The starting design is a 71-residue minibinder that lies against its target, calpastatin, mainly through its third and fourth helices.

Target sequence: MEQRPQERMEGLDRFVAAQEKSWETALGELRAGQKTSHWMWWIFPQLAALGRSPTAKAFGLTGLEEAREYLAHPLLGPRLVEAARAMLAHAGRPPEAILGAVDAMKLRSSATLFAALPDAPPEFRALLEAFWDGQGDPLTRDLIRQASS

Starting design: MTPAERFKRRARGASAREKLRIFKEEYERGRREGASKRALHDLMAYFLKEMRLSDDEEIEEAGEEYVEQRL

Structure prediction before any mutation:
Amino acid sequence: MEQRPQERMEGLDRFVAAQEKSWETALGELRAGQKTSHWMWWIFPQLAALGRSPTAKAFGLTGLEEAREYLAHPLLGPRLVEAARAMLAHAGRPPEAILGAVDAMKLRSSATLFAALPDAPPEFRALLEAFWDGQGDPLTRDLIRQASS
Amino acid sequence: MTPAERFKRRARGASAREKLRIFKEEYERGRREGASKRALHDLMAYFLKEMRLSDDEEIEEAGEEYVEQRL
């Protein structure tokens, strides 16, 4: 019996769909410096391997290649950079005061992933500098290193 | 004492399953007693870091789900 196509997630379309109702709210809350609603998973994606929950797996990126595709996406890439800039406007404040401690951990992981790409937009390293003294998420770095041989 | 400090004290030496139970109790207590959103999120972050140290993937998944539903 020949291998059949497996049912797949829609790739990056899952992020486009999740942002359709939440992007303006997420950007507004970032600019205001106070996150009050649920959007972190699809505004600042992280590696899927970092979490065990169904949502972490559903909205996690598989690795550097999917992260590159995300940044190259004509809608998602510019939005990610815009969201990073909105967060950077609050440099000098603890990120936990803006996002809460759990979601601050997610931002650090996301910025670490995207900063690792060749020719990465500078905003991701700037997030790490502004909020974590340039130190990325060690779990994300280890996962990226493990994927390269 | 903050919710995170109470969790840390009660959870010392506890199994992963018991840590999840204690976390839920301290979270709900903090909510009832008017703990700030920041204090509750500090408890959540500390708890998630504790679960990464456990060798119990089922409990870690349950704990992550509980947290995500309440963020």

On binder helix 3, A45, L48, K49 and R52 rest against target A101, V102, M105 and L139, respectively. On helix 4, glutamates 57, 60, 61 and 64 surround target R52, while E68 reaches target W41 and K106.

All structures and binding outcomes here are computed from models of the complex, not measured. Each trial makes substitutions in the baseline, the best binder so far, and is compared with it.

## Trial 1: position 60

Q: Binder E60, on helix 4, forms a salt bridge with target R52. What does E60→Q do?

A: The modelled interface improves, and Q60 is kept. It still lies against target R52 without the salt bridge, and binder E68 gains a hydrogen bond to target H38. With other glutamates nearby, this charge may be surplus.

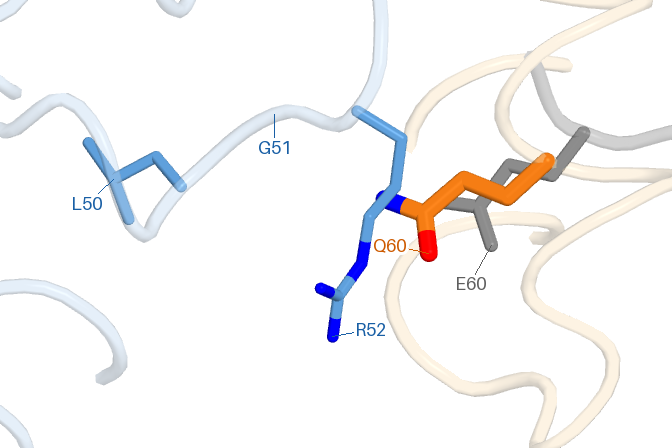
E60→Q near target L50, G51 and R52, with old side chains gray, new ones orange and target residues blue. The close-ups each come from a single predicted structure, whose polar contacts are dashed; a bond that most other predictions lack is treated as absent in the text.

## Trial 2: positions 45, 60 and 64

Q: Binder A45 touches target A101 and V102, Q60 touches target R52, and E64 hydrogen-bonds to the backbone of target R52 and S53. How do A45→G, Q60→W and E64→W fare together?

A: Predicted binding is much weaker, with no reliable placement of the binder. Glycine may loosen helix 3, and the tryptophans may crowd the target loop, but their effects cannot be separated.

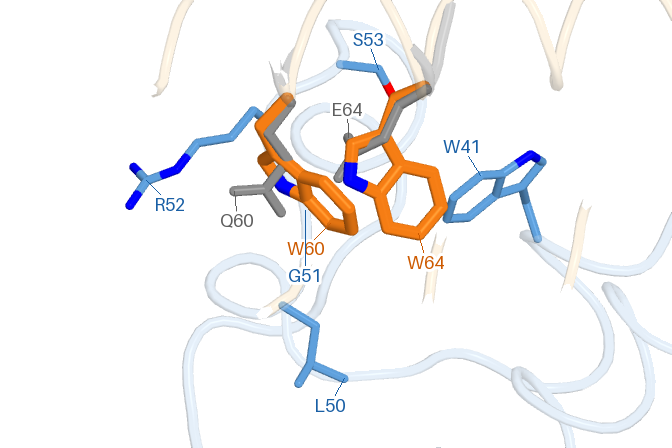
Q60→W and E64→W, overlaid on the earlier pose, near target G51, R52 and S53.

## Trial 3: position 44

Q: Binder M44, on helix 3, sits against target V102. What follows from M44→F?

A: The variant is a poorer predicted binder. F44 only grazes target V102, and binder E68 loses its hydrogen bond to target H38. Flexible methionine probably fits around the valine better than a rigid ring.

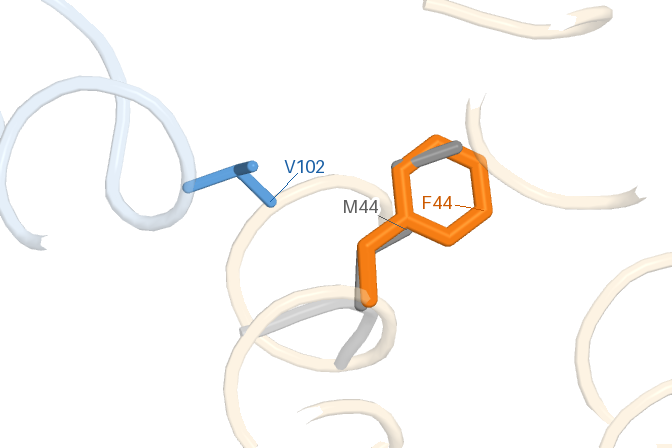
M44→F beside target V102.

## Trial 4: positions 67 and 68

Q: Binder V67 has no consistent target contact, while E68 hydrogen-bonds to target H38 and W41 and pairs with target K106. What do V67→Y and E68→Y do?

A: The modelled interface deteriorates sharply, leaving the binder's position uncertain. Losing the polar contacts of E68 is a plausible cause, though either ring could also be too bulky.

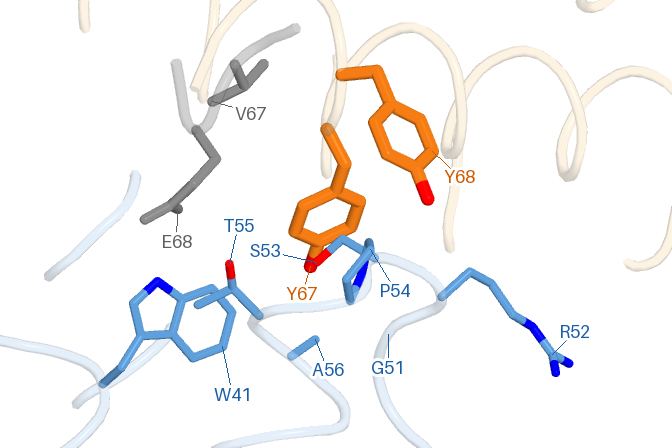
V67→Y and E68→Y, overlaid on the earlier pose, near target W41, S53 and P54.

## Trial 5: position 41

Q: Binder H41, on helix 3, brushes target G100, A101 and V102. What is the effect of H41→E?

A: The predicted effect is positive, and E41 joins the baseline. It brushes the same residues, while binder R52 gains contact with target L50. The local contacts do not explain the gain.

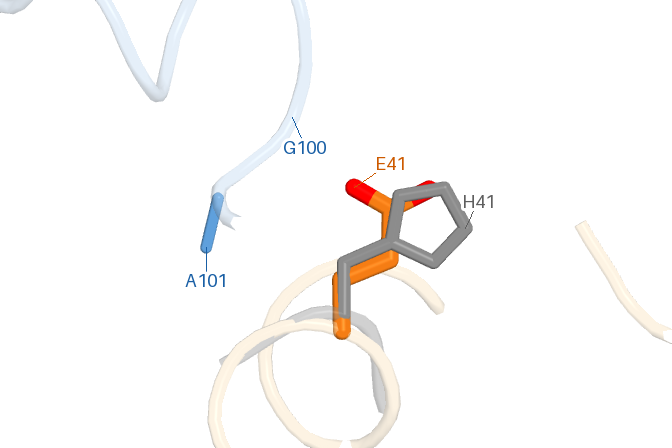
H41→E beside target G100 and A101.

## Trial 6: positions 61 and 68

Q: Binder E61 lies against target R52, and E68 engages target W41 and K106. What happens with E61→Q and E68→R?

A: This is a far poorer predicted binder, and no dependable pose emerges. Arginine would bring a positive charge toward target K106, so repulsion is possible, although neither substitution is tested alone.

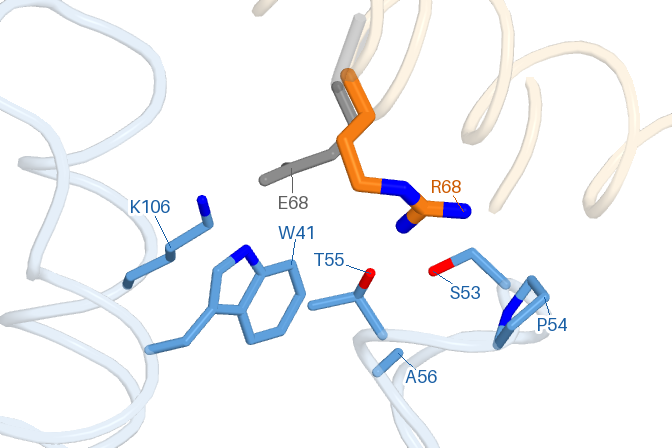
E68→R, overlaid on the earlier pose, near target W41 and K106.

## Trial 7: position 64

Q: Binder E64 lies over target G51 and R52 and hydrogen-bonds to the backbone of target R52 and S53. How does E64→L fare?

A: Predicted binding becomes much weaker, and the complex has no well-defined arrangement. Leucine's side chain cannot accept hydrogen bonds, which suggests that the grip of E64 on the loop backbone anchors the binder.

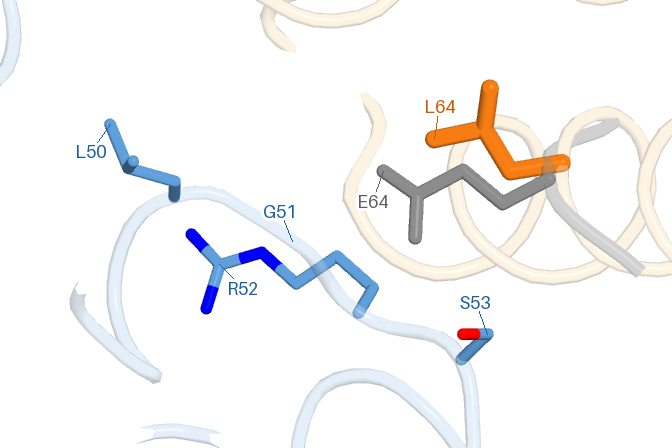
E64→L, overlaid on the earlier pose, near target G51, R52 and S53.

## Trial 8: position 41

Q: Binder E41 lightly touches target G100, A101 and V102. What does E41→P do?

A: The predicted effect is strongly negative, with no trustworthy pose. Proline lacks the backbone NH used in helical hydrogen bonding and may distort helix 3. It also removes the glutamate side chain.

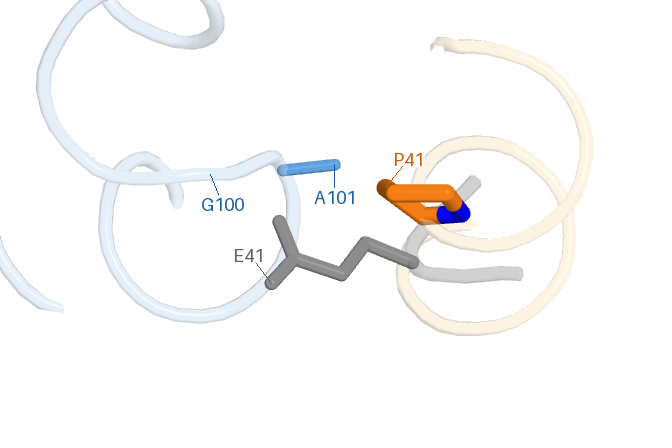
E41→P beside target G100 and A101.

## Trial 9: positions 45, 61 and 71

Q: Binder A45 meets target A101 and V102, and E61 meets target R52. The binder's terminal L71 touches target V102 and hydrogen-bonds through its backbone to target H38. What do A45→E, E61→D and L71→Y do?

A: The modelled interface deteriorates severely, and the binder cannot be placed with confidence. A charge against the nonpolar target A101 and V102 could be costly, but any of the three may contribute.

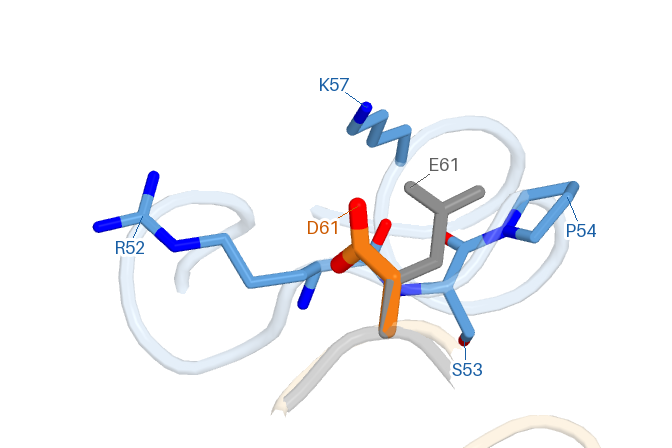
E61→D, overlaid on the earlier pose, near target R52, S53 and P54.

## Trial 10: positions 49, 61 and 65

Q: Binder K49, E61 and E65 contact target M105, R52 and P54, respectively. What follows from K49→P, E61→T and E65→Y?

A: A much poorer predicted binder results, without a settled pose. Proline within helix 3 is a likely suspect, though its effect is not isolated.

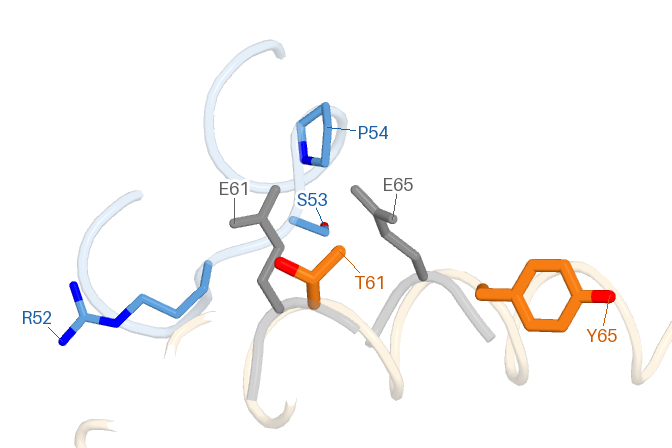
E61→T and E65→Y, overlaid on the earlier pose, near target R52 and P54.

## Trial 11: positions 52 and 57

Q: Binder R52 touches target L50 and L139, hydrogen-bonds to target S109 and pairs with target D137. Binder E57 forms a salt bridge with target R52. How do R52→K and E57→L fare?

A: Predicted binding is weaker. Binder K52 retains only target L139, L57 touches target R52 without a salt bridge, and binder E65 gains contact with target S53. Lysine perhaps cannot reproduce arginine's branched bonding, but both substitutions remove polar contacts.

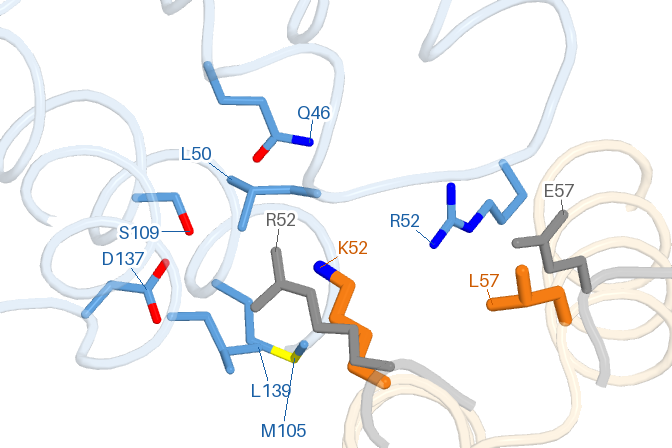
R52→K and E57→L near target L50, R52, S109, D137 and L139.

## Trial 12: positions 41 and 64

Q: Binder E41 skims target G100, A101 and V102, while E64 bonds to the backbone of target R52 and S53. What do E41→A and E64→G do?

A: The predicted effect is heavily negative, and the pose is unresolved. As in trial 7, the hydrogen bonds of E64 are no longer possible, which could suffice, though E41→A may add to the loss.

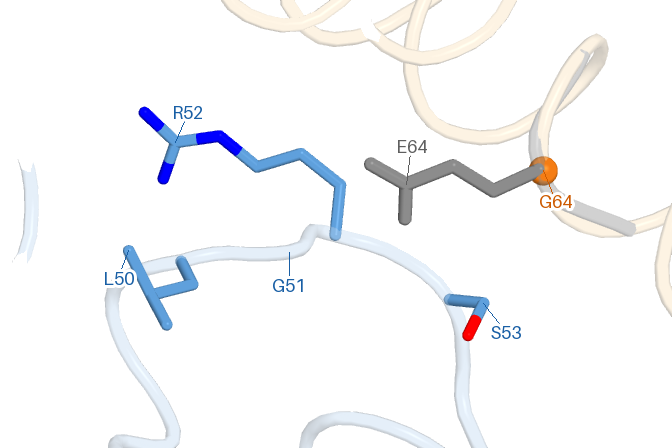
E64→G, overlaid on the earlier pose, near target G51, R52 and S53.

## Trial 13: positions 42, 61 and 65

Q: Binder D42 grazes target A101, E61 lies against target R52, and E65 against target P54. What happens with D42→A, E61→Q and E65→V?

A: The modelled interface improves greatly, and all three carry forward. A42 still grazes target A101, Q61 stays on target R52, and V65 brushes target S53 and P54. Binder E68 trades its hydrogen bond to target W41 and salt bridge with target K106 for a hydrogen bond to target S53.

Shedding three negative charges, two beside nonpolar residues, may help, but no single substitution can be credited. The presence of Q61 here points toward E68→R as the problem in trial 6.

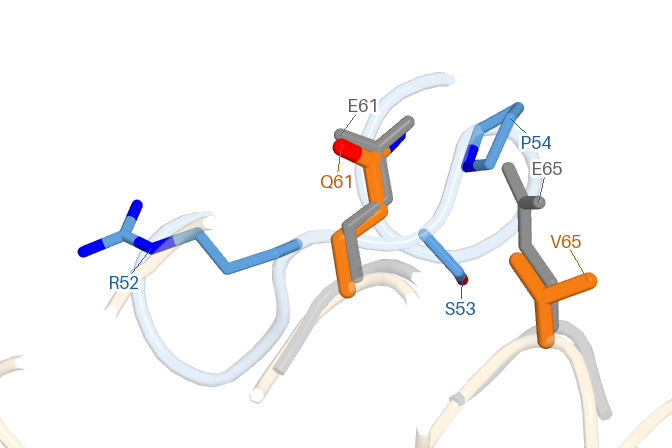
E61→Q and E65→V near target R52, S53 and P54.

## Trial 14: positions 48, 49 and 61

Q: Binder L48, K49 and Q61 rest on target V102, M105 and R52, respectively. What is the effect of L48→F, K49→I and Q61→E?

A: Predicted binding is far weaker, with no credible pose. Earlier baselines docked with E61, so the reshaped face of helix 3 is the likelier cause, though restoring the charge may also matter.

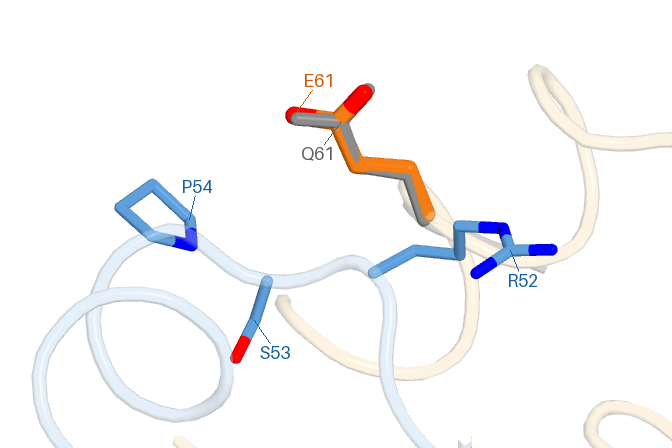
Q61→E near target R52, S53 and P54.

## Trial 15: position 60

Q: Binder Q60 touches target R52 and now hydrogen-bonds to the backbone of target L50. What does Q60→Y do?

A: The variant is a poorer predicted binder. Y60 keeps both contacts, binder R52 gains a salt bridge with target D137, and binder E64 and V65 settle against target S53. However, E64 no longer packs against target R52, so the ring may be shifting that anchor.

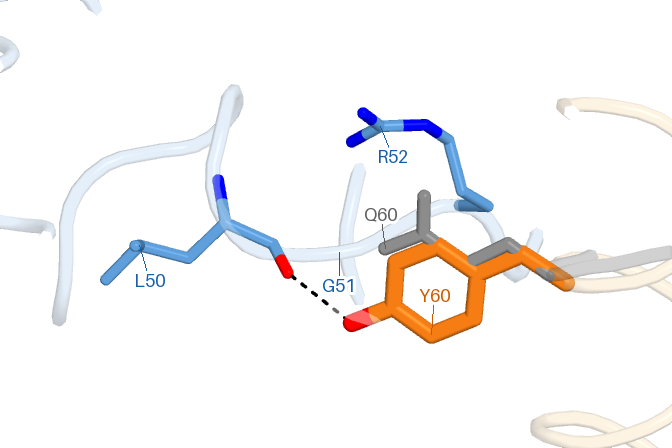
Q60→Y near target L50, G51 and R52.

## Trial 16: positions 41 and 48

Q: Binder E41 now hydrogen-bonds to the backbone of target A101, and L48 sits on target V102. How do E41→S and L48→F fare?

A: The modelled interface deteriorates drastically, leaving no convincing pose. Serine may be too short to reach target A101. L48→F also appeared in trial 14 and may crowd target V102, but is never tested alone.

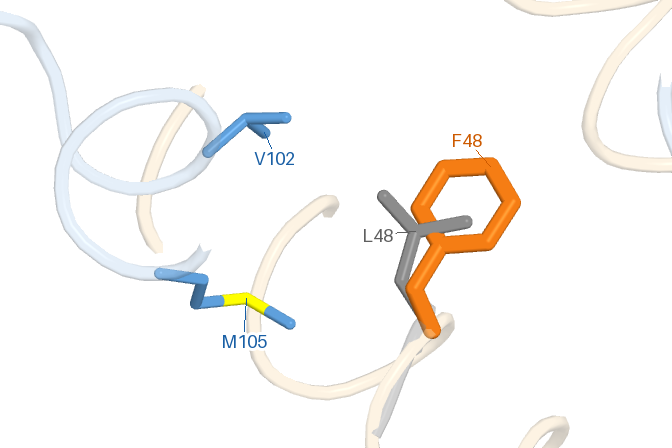
L48→F, overlaid on the earlier pose, near target V102 and M105.

## Trial 17: position 41

Q: Binder E41 makes a hydrogen bond to the backbone of target A101. What follows from E41→D?

A: The predicted effect is strongly negative. D41 keeps that bond and presses against target G100 and A101, so lost contacts do not explain it. Charge alone is evidently insufficient. Glutamate's extra length or greater preference for helices may matter.

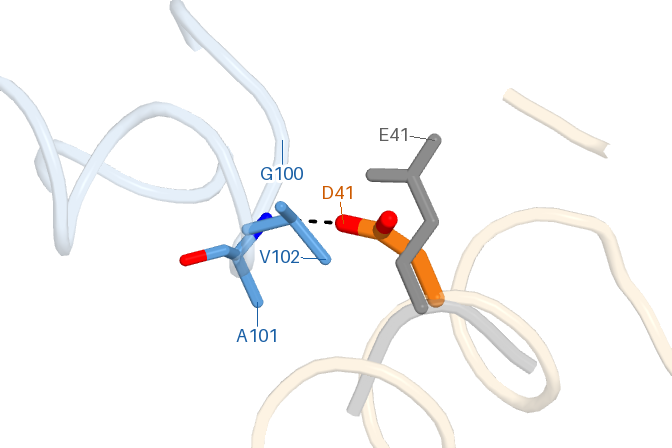
E41→D beside target G100, A101 and V102.

## Trial 18: positions 53 and 57

Q: Binder L53, on helix 3, grazes target L139, and E57 forms a salt bridge with target R52. What do L53→M and E57→P do?

A: Predicted binding is stronger, and both are kept. M53 still grazes target L139, while P57 lies against target R52 without a salt bridge. Position 57 is near the start of helix 4, where proline is often tolerated, but either substitution could supply the gain. The salt bridge appears dispensable, which casts suspicion on R52→K in trial 11.

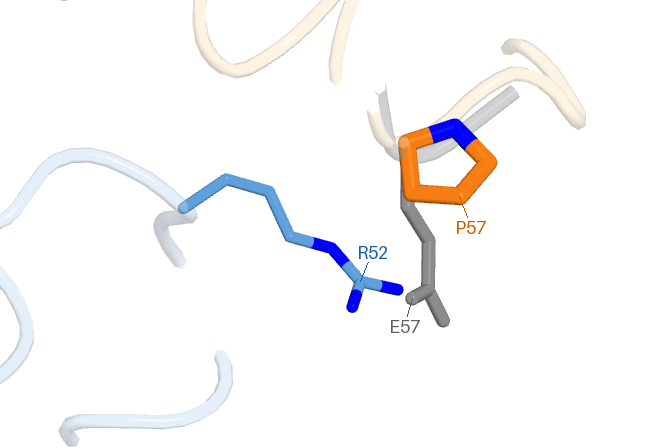
E57→P beside target R52.

## The resulting design

The best design comes from trial 18 and carries H41→E, D42→A, L53→M, E57→P, E60→Q, E61→Q and E65→V. It is a far better predicted binder than the start, with a confidently modelled interface.

Final design: MTPAERFKRRARGASAREKLRIFKEEYERGRREGASKRALEALMAYFLKEMRMSDDPEIQQAGEVYVEQRL

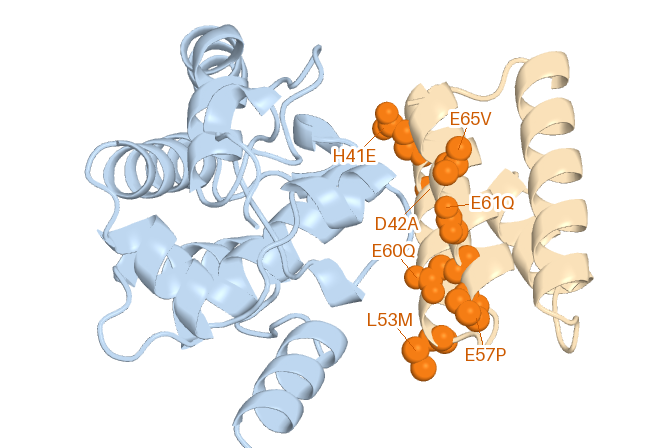
The final complex, with the target pale blue, the binder pale orange and side chains that differ from the start as orange spheres.

## What this target wants

The predictions favor a binder that grips two areas. Around target A101, V102 and M105, they favor small A45, aliphatic M44, L48 and L71, and the long side chain of K49. Glutamate suits binder position 41 better than histidine, aspartate or proline. Arginine appears preferable at binder position 52, beside target L139.

At the target loop around R52, they favor hydrogen bonds over accumulated negative charge. Binder E64 holds the backbone of target R52 and S53, Q60 holds that of target L50, and E68 bonds to target S53 while touching target W41. Neutral residues serve at binder positions 57, 61 and 65, though these were changed only in combinations.

The predictions argue against replacing E64, putting proline within helix 3, or placing aromatic rings at binder positions 44 and 60. Less certainly, they also disfavor phenylalanine at position 48 and arginine or tyrosine at position 68.